# Reshaping a minibinder against a ModE family regulator

The target is a ModE family transcriptional regulator from Bacteroidota, possibly just one domain of it.

Target sequence: MHIEMSKRPHTEIRIRIYTEDEPFLGIGRIQLLENIIEHGSIAKGAAAMNMSYRKAWQLVEYMNAMAERPLVEKRLGGSKGGGAYVTETGQELIRKFHELRLSAEQFVAQKAKEIGL

Starting minibinder: MKKRIVEIEIELIITDGGKERAIRIRITILFYFDDDGDDDALLLLKKLFESFFSGDDVEERTVEENGDRTRFRFRFRIRLR

Here is the predicted structure of the unmutated complex.
Amino acid sequence: MHIEMSKRPHTEIRIRIYTEDEPFLGIGRIQLLENIIEHGSIAKGAAAMNMSYRKAWQLVEYMNAMAERPLVEKRLGGSKGGGAYVTETGQELIRKFHELRLSAEQFVAQKAKEIGL
Amino acid sequence: MKKRIVEIEIELIITDGGKERAIRIRITILFYFDDDGDDDALLLLKKLFESFFSGDDVEERTVEENGDRTRFRFRFRIRLR
Repeated sequence: MHIEMSKRPHTEIRIRIYTEDEPFLGIGRIQLLENIIEHGSIAKGAAAMNMSYRKAWQLVEYMNAMAERPLVEKRLGGSKGGGAYVTETGQELIRKFHELRLSAEQFVAQKAKEIGL
Repeated sequence: MKKRIVEIEIELIITDGGKERAIRIRITILFYFDDDGDDDALLLLKKLFESFFSGDDVEERTVEENGDRTRFRFRFRIRLR
């Protein structure tokens, strides 16, 4: 019976969070925050994911406006788009987003298995 | 050859009674099937997700078909205090 495992479909899970019916968070914005953490600036974080600097700045400004507290703050003395850091609030949202994503992935995997997928 | 995409869209609408701010979480699950005519898997997925999202707390259950894509949409409202 174990030879019947070859028909498993490819599965993709997307999560988007909206506030006031406006887009707030999704995997792309979370990845931007993570890359800012890793690289210490918005410019370098954007480059790491092939995102234009202008787009990255627009997303950061937008996320900060939608959040109750800033998710990204500037550091004085940064170069090429300013140094930046992700705040504790931003880091908590990253963790919660991934917790939600992993929970959804585990749920879907379990249910697909229950029906023979 | 025929390729099928089954999309299950789950929306959670979360409201806080003290604030007018609504948070909407949309979870989209995409199953990509390489098999032509795998209608049994489609029906099984539909039945599985309908059974989990049954009851009076579901505000929307819709099925939309567009070419090789079938979308099942479920919407819930959750009220926080």

Every structure and binding outcome here is a computed estimate, and none was measured.

## Round 1

R26V+D34N came out ahead in the prediction and became the working design. Position 26 lies on the binder's second strand, which pairs with a target strand. Valine gave up arginine's hydrogen bond to target Tyr18, but still rested against that ring and kept the backbone pairing with target Arg16. In the following loop, Asn34 reached target Pro9, and the binder's Met1 also settled against target Lys7 and Arg8. Valine suits a β-strand and removes a positive charge near target Arg16, which may have helped, though neither change was tested alone.

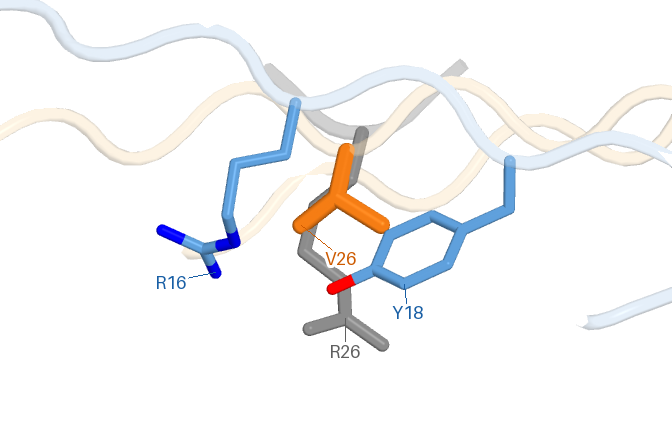
R26V near target Arg16 and Tyr18, with the old side chain gray, the new one orange and target residues blue. Dashes in these pictures mark polar contacts in a single prediction; the description keeps to bonds found in a majority of the models.

## Round 2

L43K+L44W was predicted to bind worse and was dropped. Both leucines sat on the binder's helix, facing the target's C-terminal helix. Lys43 lost its contact with target Ile115, while Trp44 touched only Ile115, where leucine had also covered Lys111 and Ala112. A charge and a bulky ring probably fitted this largely nonpolar patch less well.

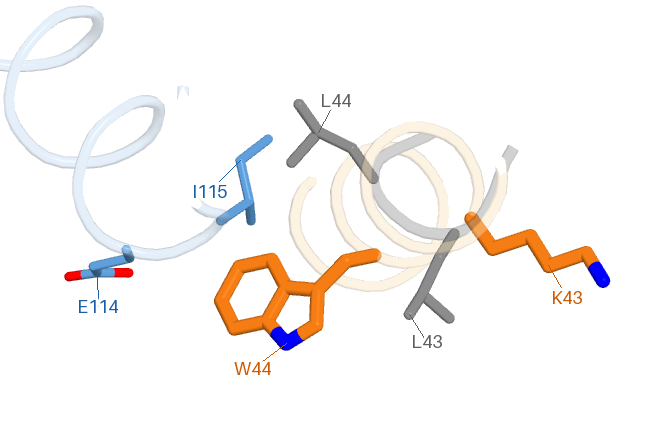
L43K+L44W near target Glu114 and Ile115, with the old binder laid onto the new pose.

## Round 3

M1Q+R24E also fell behind in the prediction. Gln1 let go of the target loop from Lys7 to Pro9. On the pairing strand, Glu24 stayed against target Tyr18, but arginine's salt bridge to target Asp21 gave way to two negative charges close together. Either change could account for the setback.

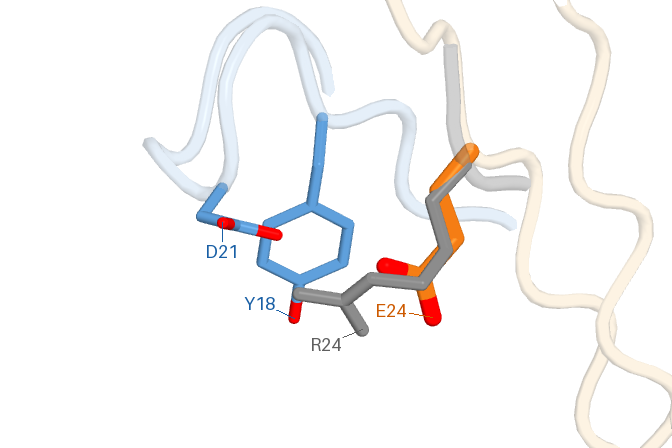
R24E beside target Tyr18 and Asp21.

## Round 4

With I27Q+L44A, predicted binding was far worse. The complex could not be placed reliably, so there were no new contacts to read. The binder's Ile27 had lain against target Ile15, and its Leu44 against the target helix. A polar amide in the hydrophobic strand seam is a plausible culprit, possibly compounded by the smaller alanine.

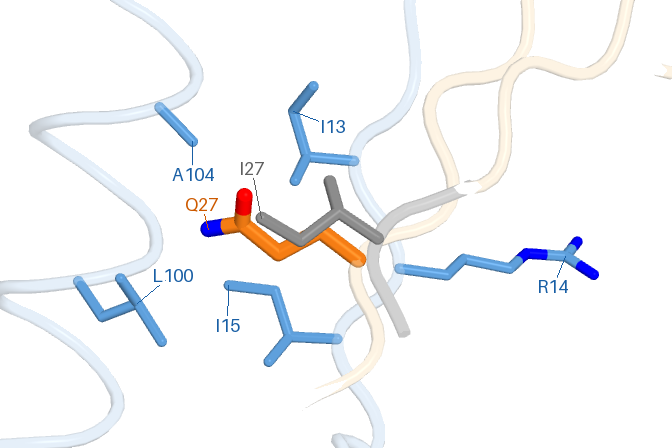
I27Q among target Ile13, Arg14, Ile15, Leu100 and Ala104.

## Round 5

Y32Q+S51M came out behind in the prediction. Gln32 preserved the backbone pairing with target His10 but lost the tyrosine ring's contacts with His10 and Glu12. On the binder's helix, Met51 reached target Lys111 and Ile115, giving up serine's hydrogen bond to Lys111 and its contact with Phe107. The new contacts apparently did not repay the losses.

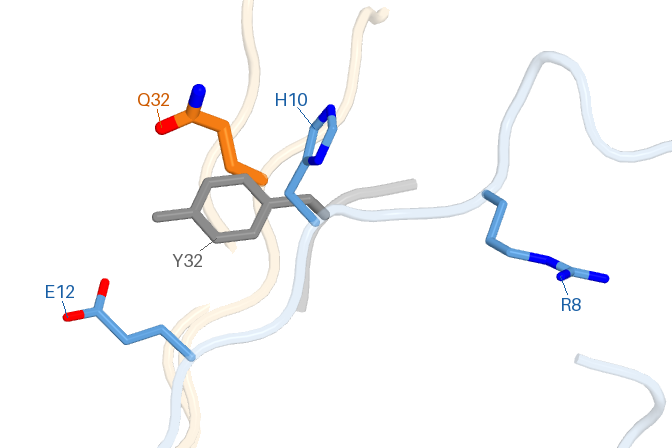
Y32Q near target Arg8, His10 and Glu12.

## Round 6

The prediction put I29M+L30F+Y32M+L44F behind the working design. Met29 and Phe30 kept their predecessors' partners along the strand, and Phe44 even added target Val108. However, Met32 no longer reached target Glu12, and the binder's Met1 slipped off target Lys7 and Arg8. Losing the ring at binder position 32 may again have mattered, but the four changes cannot be separated.

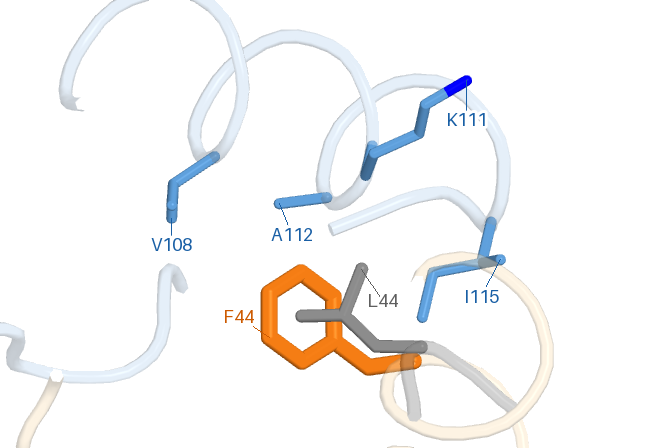
L44F facing target Val108, Lys111, Ala112 and Ile115.

## Round 7

K3L+A22R+L44Q+R61K was predicted to bind better, and all four changes were carried forward. Binder positions 3 and 61 had no lasting target contact before or after. Arg22 kept alanine's backbone hydrogen bonds to target Glu20. Gln44 retained only target Ile115, while the binder's Leu45 gained that residue and its Phe33 reached target Leu117. A positive charge near target Glu20 and Asp21 could be favorable, but Arg22 formed no salt bridge, and the contacts do not clearly explain the gain.

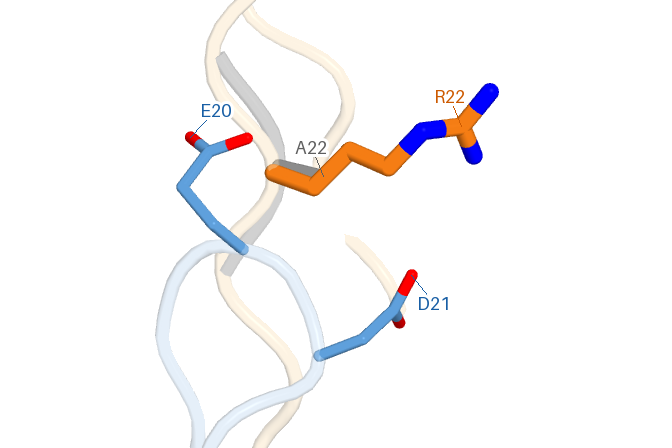
A22R near target Glu20 and Asp21.

## Round 8

M1D+Q44V left the design far behind in the prediction. Val44 touched target Ile115 just as glutamine had. Asp1 abandoned target Lys7 and Arg8 despite their complementary charge, and the binder's Asn34 lost target Pro9. This suggests that methionine's nonpolar bulk served that loop better, although valine's low helix propensity could also have contributed.

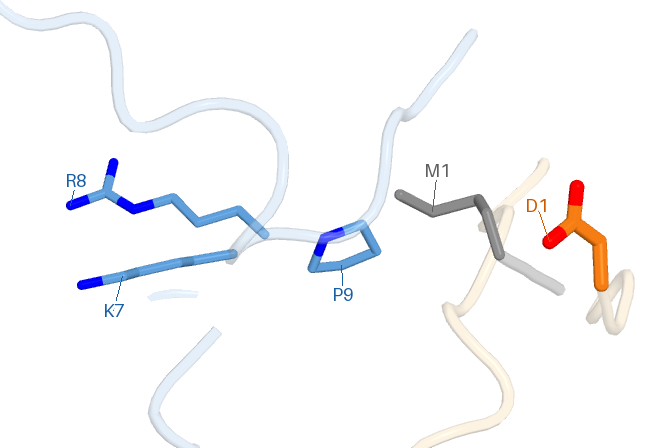
M1D near target Lys7, Arg8 and Pro9.

## Round 9

F33L+L48I moved ahead in the prediction and became the working design. At the end of the pairing strand, Leu33 only grazed target Pro9 and Leu117, whereas phenylalanine had rested against Leu117. Ile48 kept leucine's contact with target Lys111. Nearby, the binder's Leu45 gained target Lys111, and its Phe49 met target Phe107 and Val108. The reshaped side chains may have let the helices sit together more snugly.

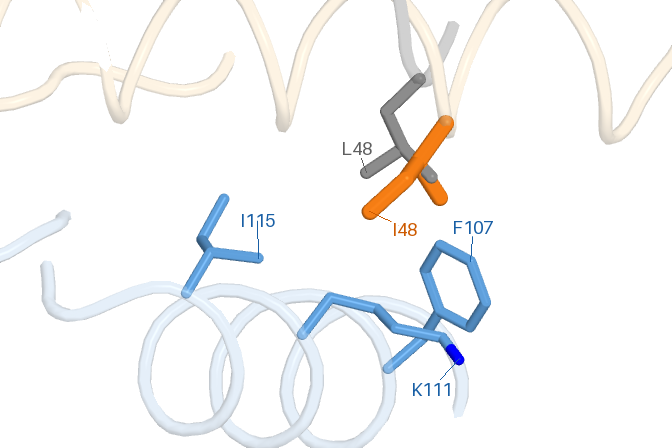
L48I facing target Phe107, Lys111 and Ile115.

## Round 10

I23T+F76L was about level in the prediction and was not kept. Like isoleucine, Thr23 merely brushed target Ile17 and Tyr18, now with Thr19 as well. Binder position 76, on the fourth strand, stayed clear of the target. Neither site appeared to contribute much.

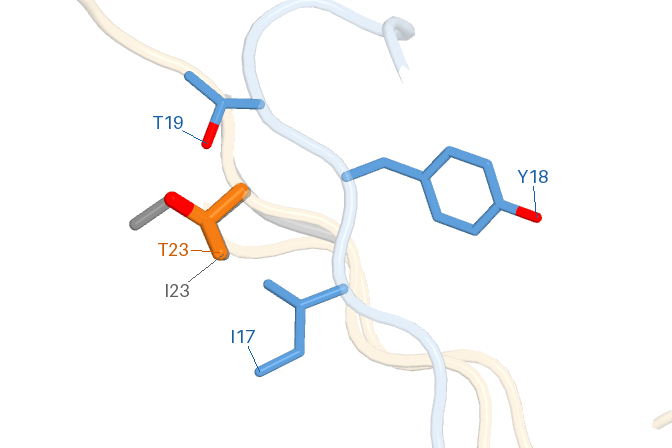
I23T beside target Ile17, Tyr18 and Thr19.

## Round 11

I13E+T28Q was predicted to bind worse. Binder position 13, on the first strand, had no lasting target contact in either form, and Gln28 kept the backbone pairing with target Arg14. The differences lay elsewhere: the binder's Leu30 lost its side-chain contacts with target Glu12 and Arg14, and its Asp16 came close to the similarly charged target Glu68. Any harm seemed indirect.

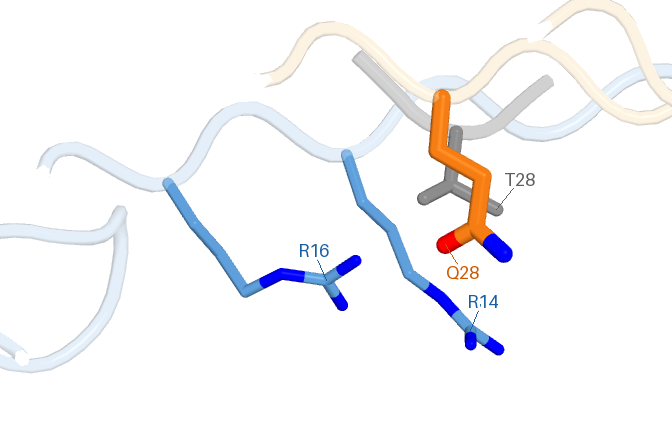
T28Q near target Arg14 and Arg16.

## Round 12

T28Q+G67D made essentially no difference to predicted binding, so the working design stood. Gln28 again paired with target Arg14, and Asp67 sat in a binder loop without engaging the target. Since glutamine was tolerated here, I13E became the likelier cause of the previous setback.

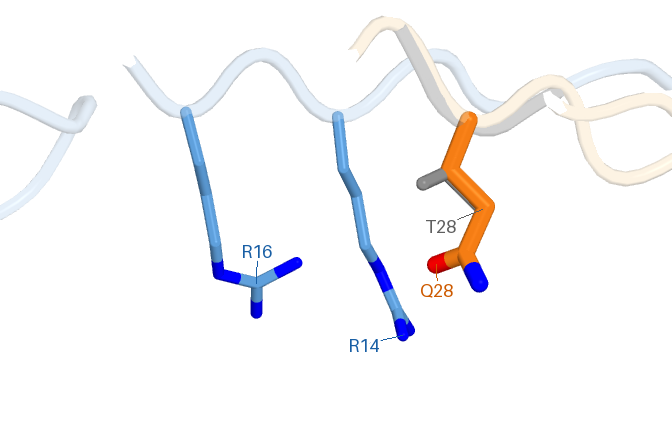
T28Q alongside target Arg14 and Arg16.

## Round 13

T28Q+L30R also held level in the prediction and was set aside. Both positions kept their backbone pairing, and Arg30 lay across target Glu12 and Arg14 as leucine had. Its charge approached that of Arg14, while the binder's Tyr32 gained a hydrogen bond to Glu12. These effects may have roughly cancelled.

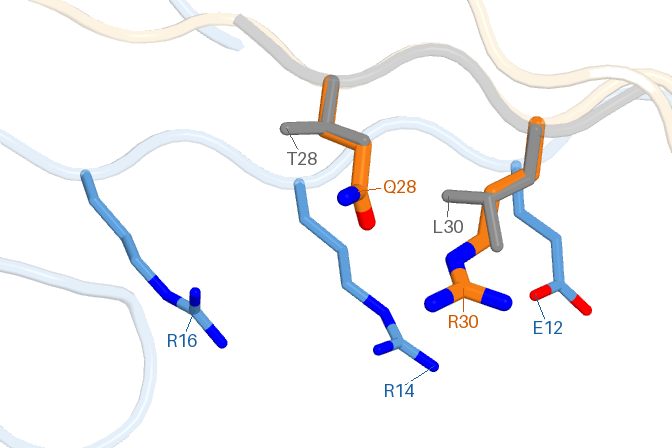
T28Q+L30R near target Glu12, Arg14 and Arg16.

## Round 14

Predicted binding was far worse for E20A+R21F+R24S+L33M, and the pose shifted. Phe21 touched target Thr19 but lost arginine's salt bridge to target Glu68, while Ser24 lost target Tyr18 and Asp21. The strand pairing slipped by two residues: binder positions 20, 22 and 24 now faced target Glu20, Tyr18 and Arg16, respectively. Met33 only skimmed target Leu117. Removing both arginines plausibly freed the strand to slide.

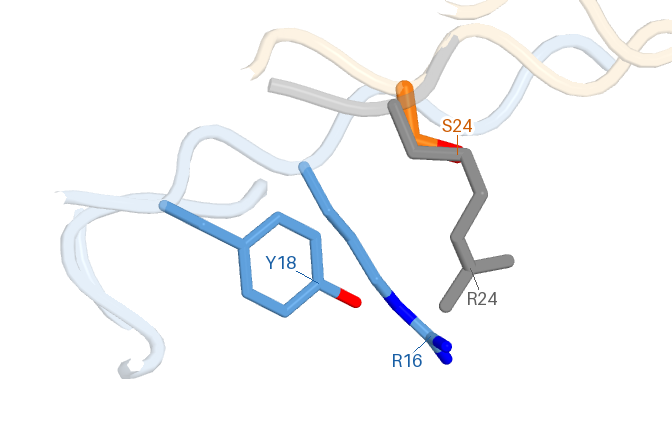
R24S near target Arg16 and Tyr18, with the old binder laid onto the new pose.

## Round 15

R24Y+L45A likewise came out far behind in the prediction. Tyr24 kept the backbone pairing and lay against target Tyr18 and Glu20, but could form no salt bridge to Asp21. On the binder's helix, Leu45 had spanned target Lys111, Ile115 and Leu117, whereas alanine scarcely reached the latter two. Both the lost charge pair and the thinner hydrophobic contact probably counted.

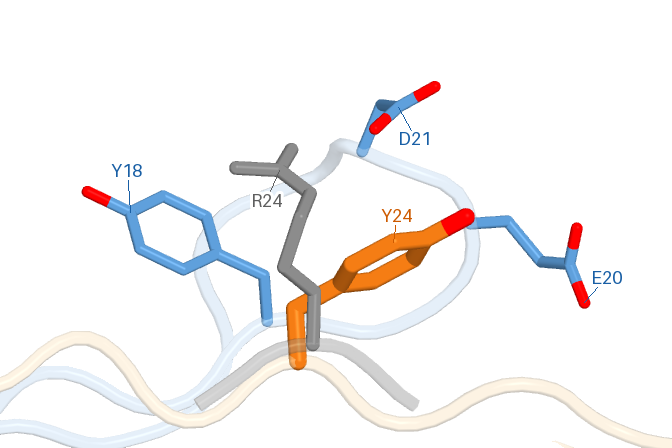
R24Y near target Tyr18, Glu20 and Asp21.

## Round 16

E20N+R24I+L30K+F31Y was predicted to bind worse. Asn20 remained peripheral, and Tyr31 kept phenylalanine's contacts with target Thr11 and Val108, though it brought a hydroxyl to that nonpolar valine. Ile24 and Lys30 retained only their backbone pairing, losing side-chain contacts with target Tyr18 and Asp21, and with Glu12 and Arg14, respectively. The binder's Arg22 took over the salt bridge to Asp21, apparently without making up the deficit.

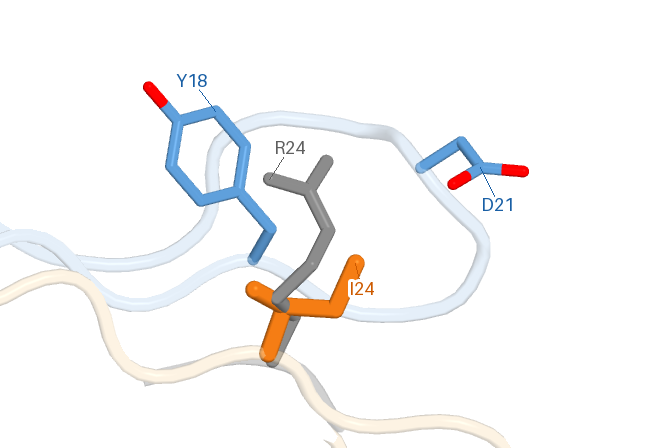
R24I beside target Tyr18 and Asp21.

## What the target wants

The best design was the one from round 9, carrying K3L+A22R+R26V+F33L+D34N+L44Q+L48I+R61K. It was predicted to bind far better than the start, with a confidently modelled interface.

Final sequence: MKLRIVEIEIELIITDGGKERRIRIVITILFYLNDDGDDDALLQLKKIFESFFSGDDVEEKTVEENGDRTRFRFRFRIRLR

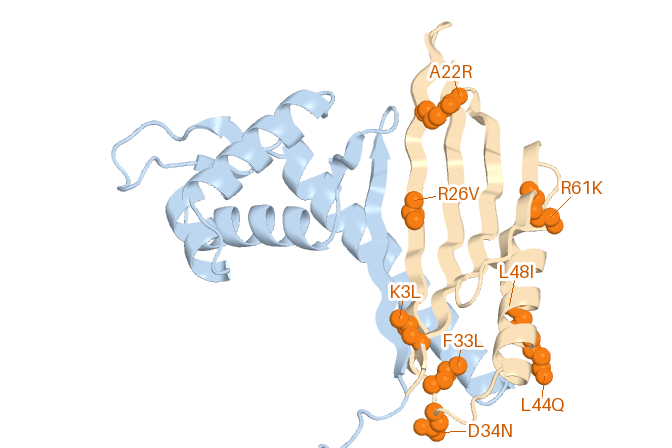
The final complex, with the target pale blue, the binder pale orange and side chains that differ from the start as orange spheres.

The predictions favored a binder strand whose even positions from 22 to 32 pair with the target backbone from Glu20 back to His10. On one face, they favored hydrophobic Ile27, Ile29 and Phe31 against target Ile15, Ile13 and Val108. On the other, they favored Val26 by target Tyr18 and an aromatic Tyr32 over target His10 and Glu12, while binder positions 28 and 30 allowed some variation.

Arginines suited the target's acidic end, with binder Arg21 reaching Glu68 and Arg24 reaching Asp21. Every design that replaced Arg24 fell behind in the prediction, though always with other changes present. Along the target's C-terminal helix and tail, the favored binder side chains were the hydrophobic Leu45, Ile48, Phe49 and Phe52. Binder position 44 accepted glutamine, and larger rings there brought no evident advantage. Met1 and Asn34 covered the target loop around Pro9.

With the caveat that changes always came in groups, the predictions argued against a polar residue at binder position 27, a much smaller one at 45, and losing Met1, the Tyr32 ring or the Arg24 charge.